# A nanobody against restriction alleviation protein

The site on restriction alleviation protein posed a mixed chemical problem. Built mostly of loops, it set aromatic rings, proline and cysteines among charged side chains and exposed backbone. A binder had to cover nonpolar surface without leaving buried polar groups unpaired.

Target sequence: MTKLKPCPFCGNKEVILMSCAICDGYIYCDGCGFETKRYWDDLKDHKVVKSWQEKAIAAWNRRDGE

Starting nanobody: QVQLVESGGGLVQAGGTLKLSCAASGSTDSINGMAWYRQAPGKQRELVASINYRGRTYYADSVKGRFTISKDNAENTLYLRMNSLKPEDTAVYYCKAISFDDYGMYSYWGQGTQVTVSS

Predicted structure:
Amino acid sequence: MTKLKPCPFCGNKEVILMSCAICDGYIYCDGCGFETKRYWDDLKDHKVVKSWQEKAIAAWNRRDGE
Amino acid sequence: QVQLVESGGGLVQAGGTLKLSCAASGSTDSINGMAWYRQAPGKQRELVASINYRGRTYYADSVKGRFTISKDNAENTLYLRMNSLKPEDTAVYYCKAISFDDYGMYSYWGQGTQVTVSS
């Protein structure tokens, strides 16, 4: 699993994947409380083809069009 | 695309009060959080206060109890009310916004507004 970049507000490295339910979640900064939008699993034929974790990590780490 | 314009800075005596504004325009519905930063001469820019899309606030230890961050969602305007100002609060204050989409994180900065606190 790719490491999460520091929080874009406070620079805190304590950044956490937070599950909401079995199929969705978000990234949360333990330093200043900043959090992303919710991300959901992509499904096809009742199987996960892309996890919410993969989506959230990619968005969090892609800064300003990387 | 988000544009940020700060205002409300100025010269004030120690112990005084100022209220900064940051007007946001453009694609403001996508903003997940906003913050105030400041940069004093010869120092690195530092986080002063932030507010997330659900209204949770954070304050640097140096300003807790003196500064209040707030946001008017109807006017898309971020505020910083600064009470009990000290000479060490002298800095250029910058507004920052962060938005997310499914593909990335985008940050936007204002031009800054000068706050000068005289002893």

Every structure and every effect on binding described here came from computation, not experiment. Numbering runs sequentially along each chain, and residues belong to the binder unless assigned to the target.

At the start, the nanobody's framework touched target F9 and C10, CDR2 lay along target C32 to E35, and CDR3 reached from target P8 and F34 to the target's C-terminal loop.

## Trial 1: Y103→L and G104→S

Computed against the starting design, Y103→L with G104→S was positive for binding. Y103 had made a backbone hydrogen bond to target R62, whereas leucine only grazed the surface. Serine replaced a marginal glycine contact with hydrogen bonds to target R62 and D64. Neither substitution could be credited alone, and both entered the running best.

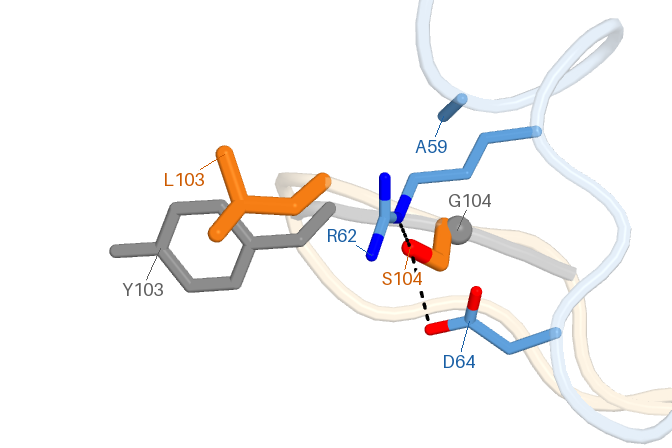
Y103→L and G104→S near target A59, R62 and D64, with old side chains gray, new ones orange and target residues blue. Only one of the repeated predictions is pictured each time, with dashes for its possible hydrogen bonds; some don't hold up in repeat predictions, and the text doesn't count them.

## Trial 2: Y58→R and Y106→L

The predicted affinity with Y58→R and Y106→L trailed far behind that of the running best. Y58 had rested against target G31 and C32, and Y106 against target D64. With both rings gone, no reliable bound arrangement emerged, and the pair was discarded.

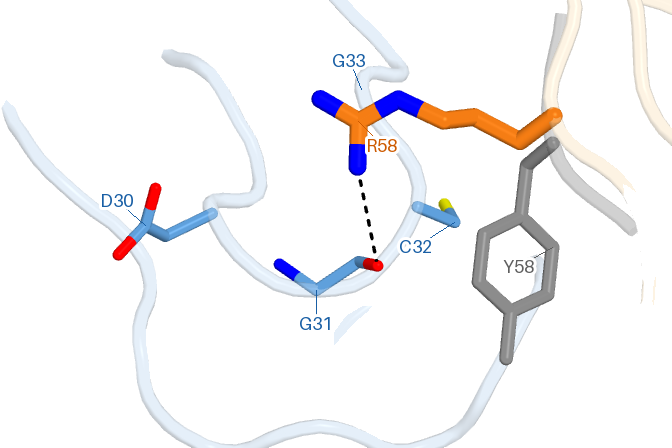
Y58→R beside target D30 to G33.

## Trial 3: L103→Y and M105→H

For L103→Y with M105→H, the consequence was weaker modelled binding. Tyrosine restored the backbone bond to target R62. Histidine preserved methionine's backbone pairing but lost its packing against target W60, hydrogen-bonding to the backbone there instead. A polar ring may have suited this spot poorly, although its effect was not isolated. Neither was kept.

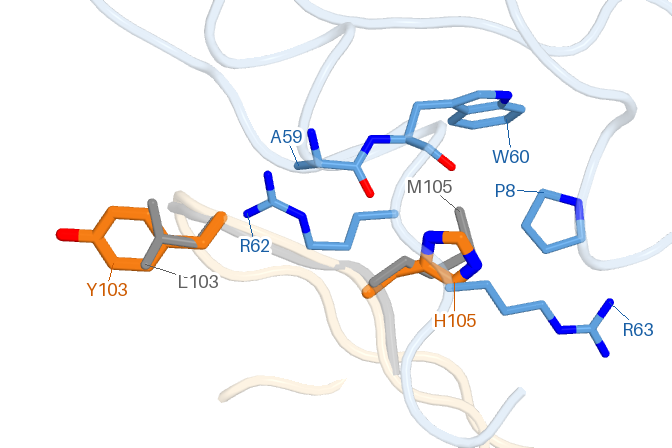
L103→Y and M105→H near target P8, W60, R62 and R63.

## Trial 4: F100→G and S107→D

Placed in the running best, F100→G and S107→D shifted predicted binding very unfavorably, leaving no credible complex. F100 had covered target F34, T36, K37, A59 and W60, while S107 had brushed target D64. Lost packing, added flexibility or repulsion between aspartates could each have contributed. Both were dropped.

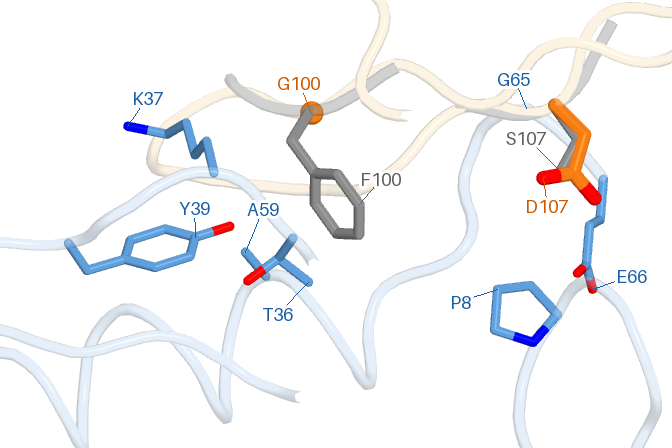
F100→G and S107→D near target T36, K37, A59 and E66.

## Trial 5: Y58→L

Computed alone against the running best, Y58→L was strongly negative for binding and was rejected. The nanobody could not be placed with confidence. Branched leucine perhaps could not reproduce the flat face that this CDR2 tyrosine offered target G31 and C32.

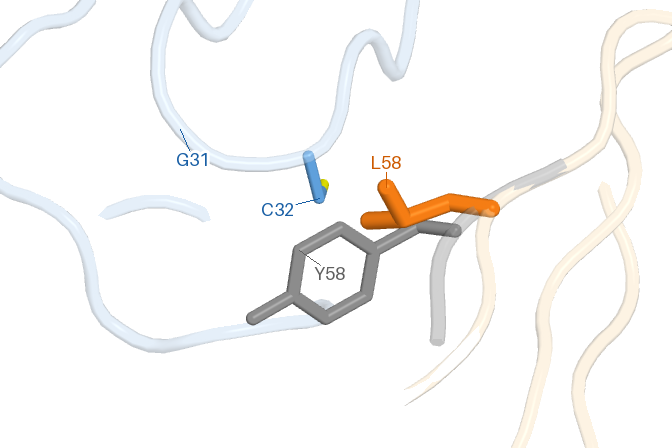
Y58→L beside target G31 and C32.

## Trial 6: R56→K

The expected affinity with R56→K roughly equalled that of the running best. Lysine kept the CDR2 contact with target G33 but lost the hydrogen bond to target Y28, suggesting that this bond contributed little. Arginine stayed.

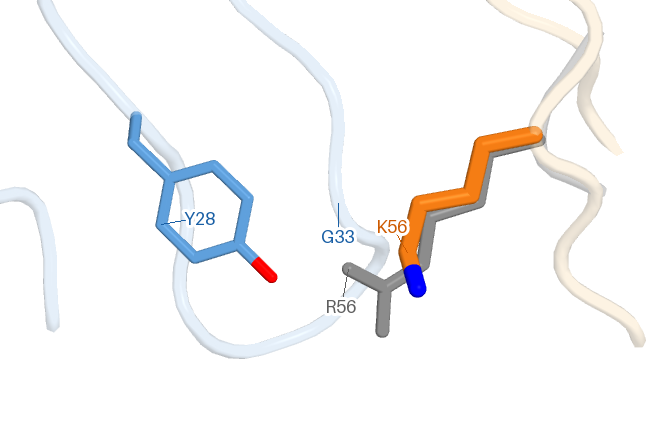
R56→K beside target Y28 and G33.

## Trial 7: G33→S and S107→T

With G33→S and S107→T, modelled binding worsened. Both positions gained contact, serine with target F9 and F34 and threonine with target E66. However, N32 lost target F34, and N52 and R56 lost target G33. The added bulk may have displaced these neighbors, and the pair was set aside.

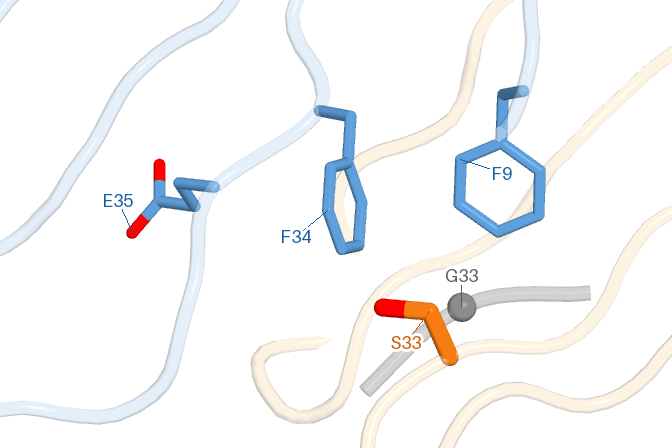
Binder G33→S near target F9, F34 and E35.

## Trial 8: Y58→I

Introduced into the running best, Y58→I moved predicted binding sharply downward. Like leucine, isoleucine gave no trustworthy complex, so hydrophobicity alone seemed insufficient against target G31 and C32. Tyrosine remained.

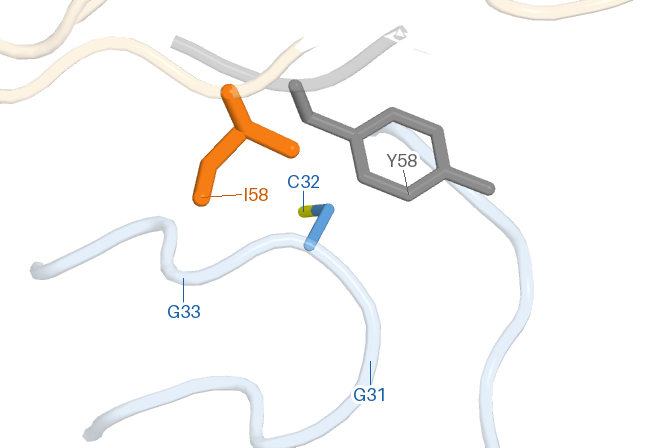
Y58→I beside target G31, C32 and G33.

## Trial 9: N32→E

Compared with the running best, N32→E was positive for computed binding and was carried forward. In CDR1, asparagine had touched target F34; glutamate lay against target K37 and hydrogen-bonded to its backbone. Greater reach and complementary charge plausibly helped. CDR2 contacts also shifted, with Y53 meeting target K37 and R56 forming a salt bridge with target E35.

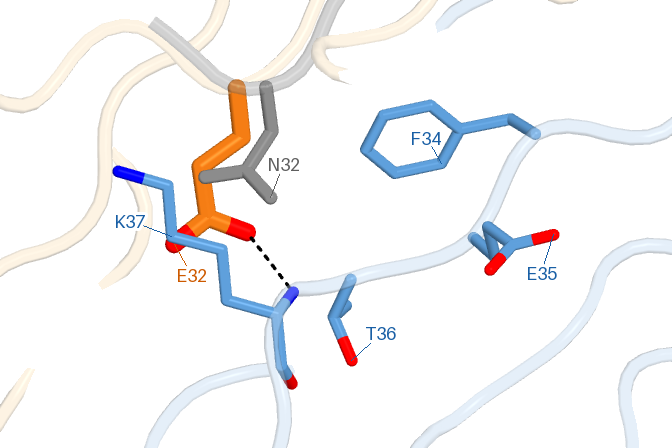
N32→E beside target F34 to K37.

## Trial 10: Y106→N

The affinity predicted for Y106→N fell far short of the running best. Tyrosine had lain across target D64 and G65, a stretch that a small amide probably could not cover. No dependable complex formed, and tyrosine was retained.

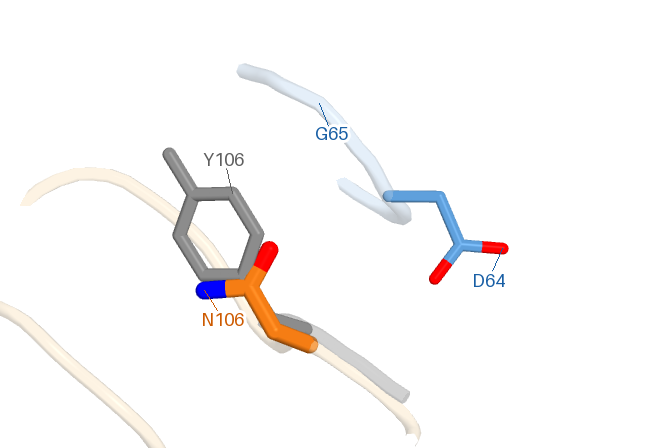
Y106→N beside target D64 and G65.

## Trial 11: Y106→R and S107→G

For Y106→R with S107→G, modelled binding deteriorated greatly. The pair removed the ring over target D64 and G65 and may have loosened the backbone through which S107 bonded to target D64. The bound arrangement was too uncertain to interpret, and neither was adopted.

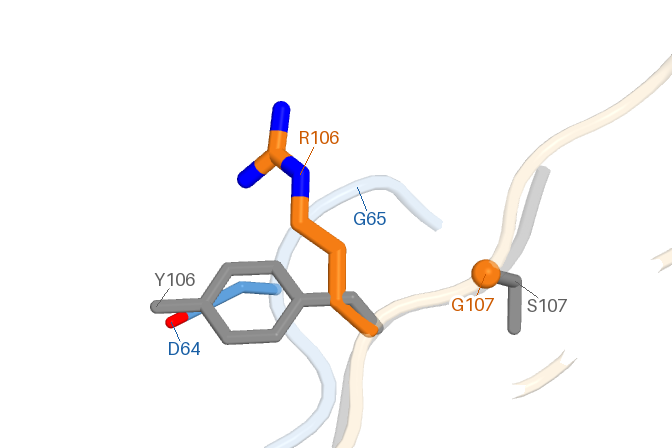
Y106→R and S107→G beside target D64 and G65.

## Trial 12: I98→V and F100→I

Placed together in the running best, I98→V and F100→I shifted predicted binding favorably, and both were kept. Valine still met target P8 and F9, while isoleucine retained target T36 but gave up target A59 and W60. The R56 salt bridge also disappeared. These losses did not explain the gain, though smaller side chains may have eased crowding in CDR3.

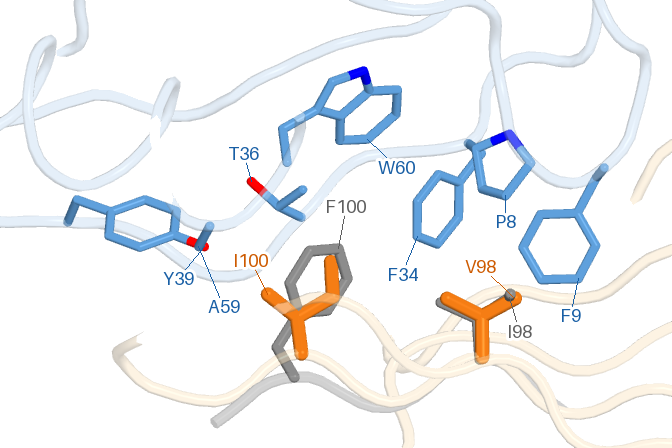
I98→V and F100→I near target P8, F9, T36 and W60.

## Trial 13: E32→N and L103→P

Computed against the running best, E32→N with L103→P was negative for binding and was discarded. Asparagine bonded to the backbone of target E35 instead of K37, and Y53 also lost that lysine. Proline's packing against target R62 and a salt bridge from D102 to target K37 apparently did not compensate. This agreed with trial 9, although proline's rigidity could also have mattered.

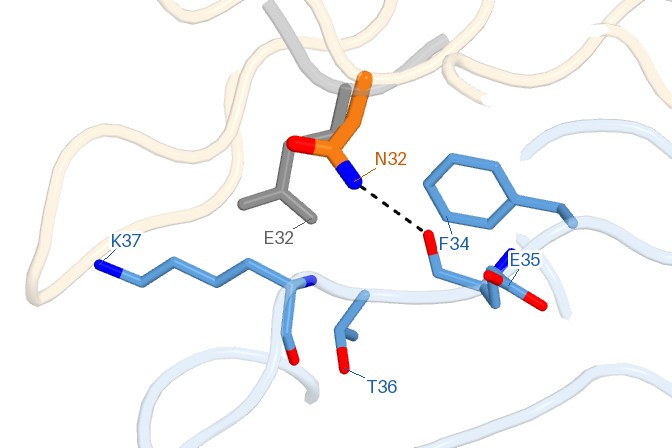
E32→N beside target F34 to K37.

## Trial 14: R56→L

The modelled affinity with R56→L trailed that of the running best, so arginine stayed. Leucine left target G33 and lay against target E35. Since lysine had been tolerated, a long, positively charged side chain probably suited this acidic neighborhood better.

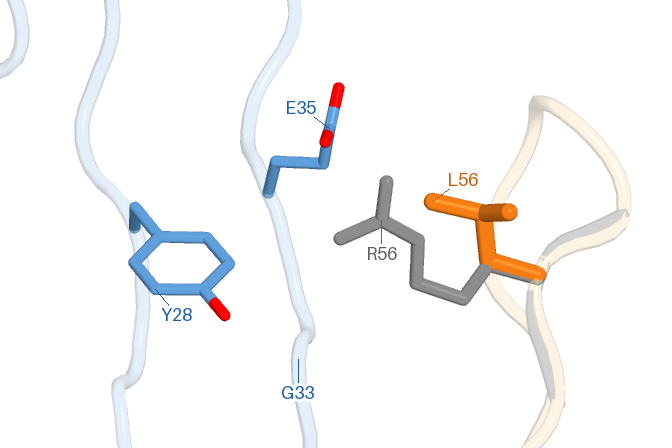
R56→L near target Y28, G33 and E35.

## Trial 15: S30→T

With S30→T, predicted binding held about level. Serine had only skimmed target K37, and threonine made no lasting contact, as expected of a peripheral CDR1 position. The running best was unchanged.

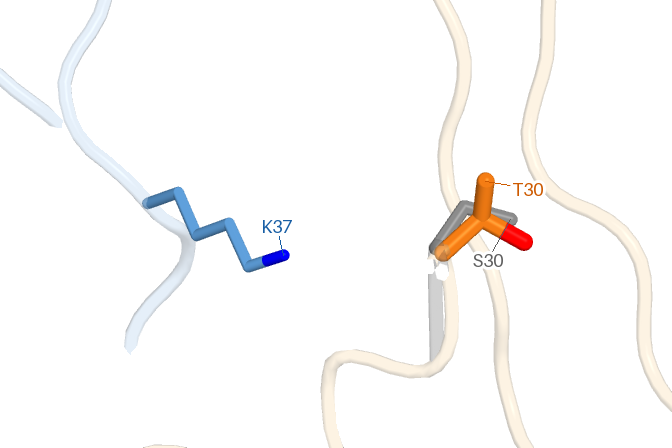
S30→T near target K37.

## Trial 16: V98→L

Put into the running best, V98→L shifted computed binding very unfavorably and was rejected. Leucine kept target P8 and F9 and added target F34, so lost contact was no explanation. Its shape may have fitted worse than β-branched valine or isoleucine.

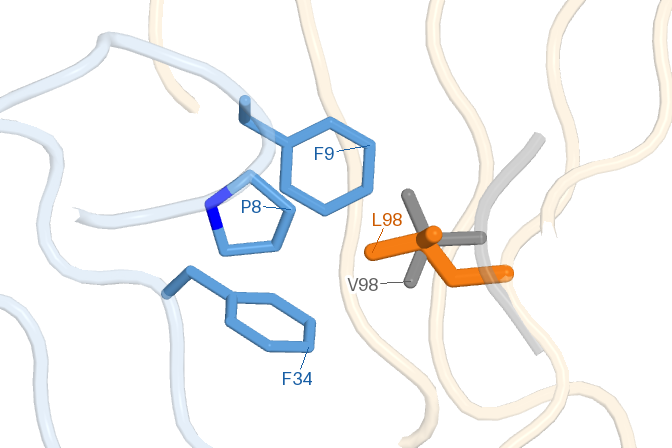
V98→L near target P8, F9 and F34.

## Trial 17: S104→G

Set against the running best, S104→G was positive for predicted binding and was adopted. Glycine surrendered the hydrogen bond to target D64, but I100 gained target F34 and Y106 gained target G65. Its flexibility perhaps let CDR3 settle better. Serine may therefore have added nothing in trial 1, although the surrounding sequence had since changed.

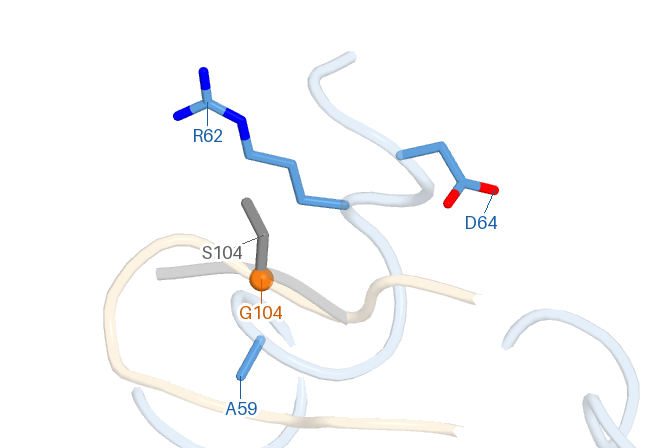
S104→G near target A59, R62 and D64.

## Trial 18: S107→K

The affinity expected from S107→K fell below that of the running best, and serine stayed. Lysine lost the backbone bond to target D64 and brought a positive charge near target R63, probably causing repulsion. I100 also slipped away from target F34 and T36.

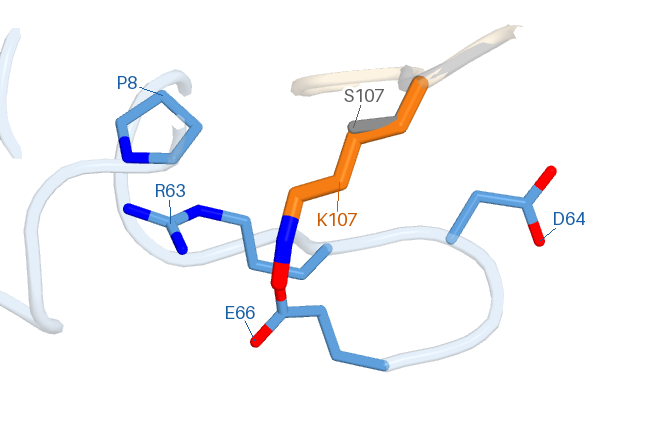
S107→K near target R63, D64 and E66.

## The design carrying N32→E, I98→V, F100→I and Y103→L

The overall best came from trial 17. Its predicted binding was far better than the starting nanobody's, and its interface was modelled with confidence.

Final sequence: QVQLVESGGGLVQAGGTLKLSCAASGSTDSIEGMAWYRQAPGKQRELVASINYRGRTYYADSVKGRFTISKDNAENTLYLRMNSLKPEDTAVYYCKAVSIDDLGMYSYWGQGTQVTVSS

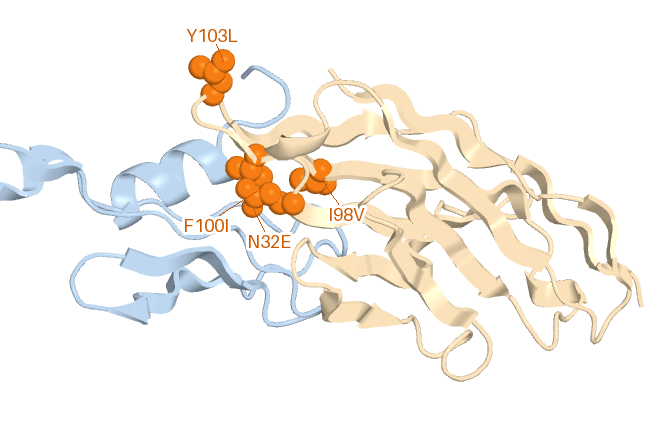
The final complex, with the target pale blue, the binder pale orange and side chains that differ from the start as orange spheres.

## What the target asked of a binder

The modelled interface rested on A35, Y37, K96 and V98 around target F9, and on M105, which lay against target P8, W60 and R63 while pairing with nearby target backbone. Of these, A35, Y37 and K96 were never varied.

The predictions most clearly favored tyrosine at 58 and 106, probably as flat covers for the target's loops, though no other aromatic was tried. They also favored glutamate at 32 beside target K37, a positive side chain at 56, and valine at 98 paired with isoleucine at 100. Leucine at 103 arrived only as part of a pair, whereas glycine at 104 was favored on its own.

They disfavored removing either tyrosine ring, leucine at 56 or 98, and lysine in place of serine at 107. Extra contact was an unreliable guide, since predicted binding sometimes improved when a side chain became smaller and touched less.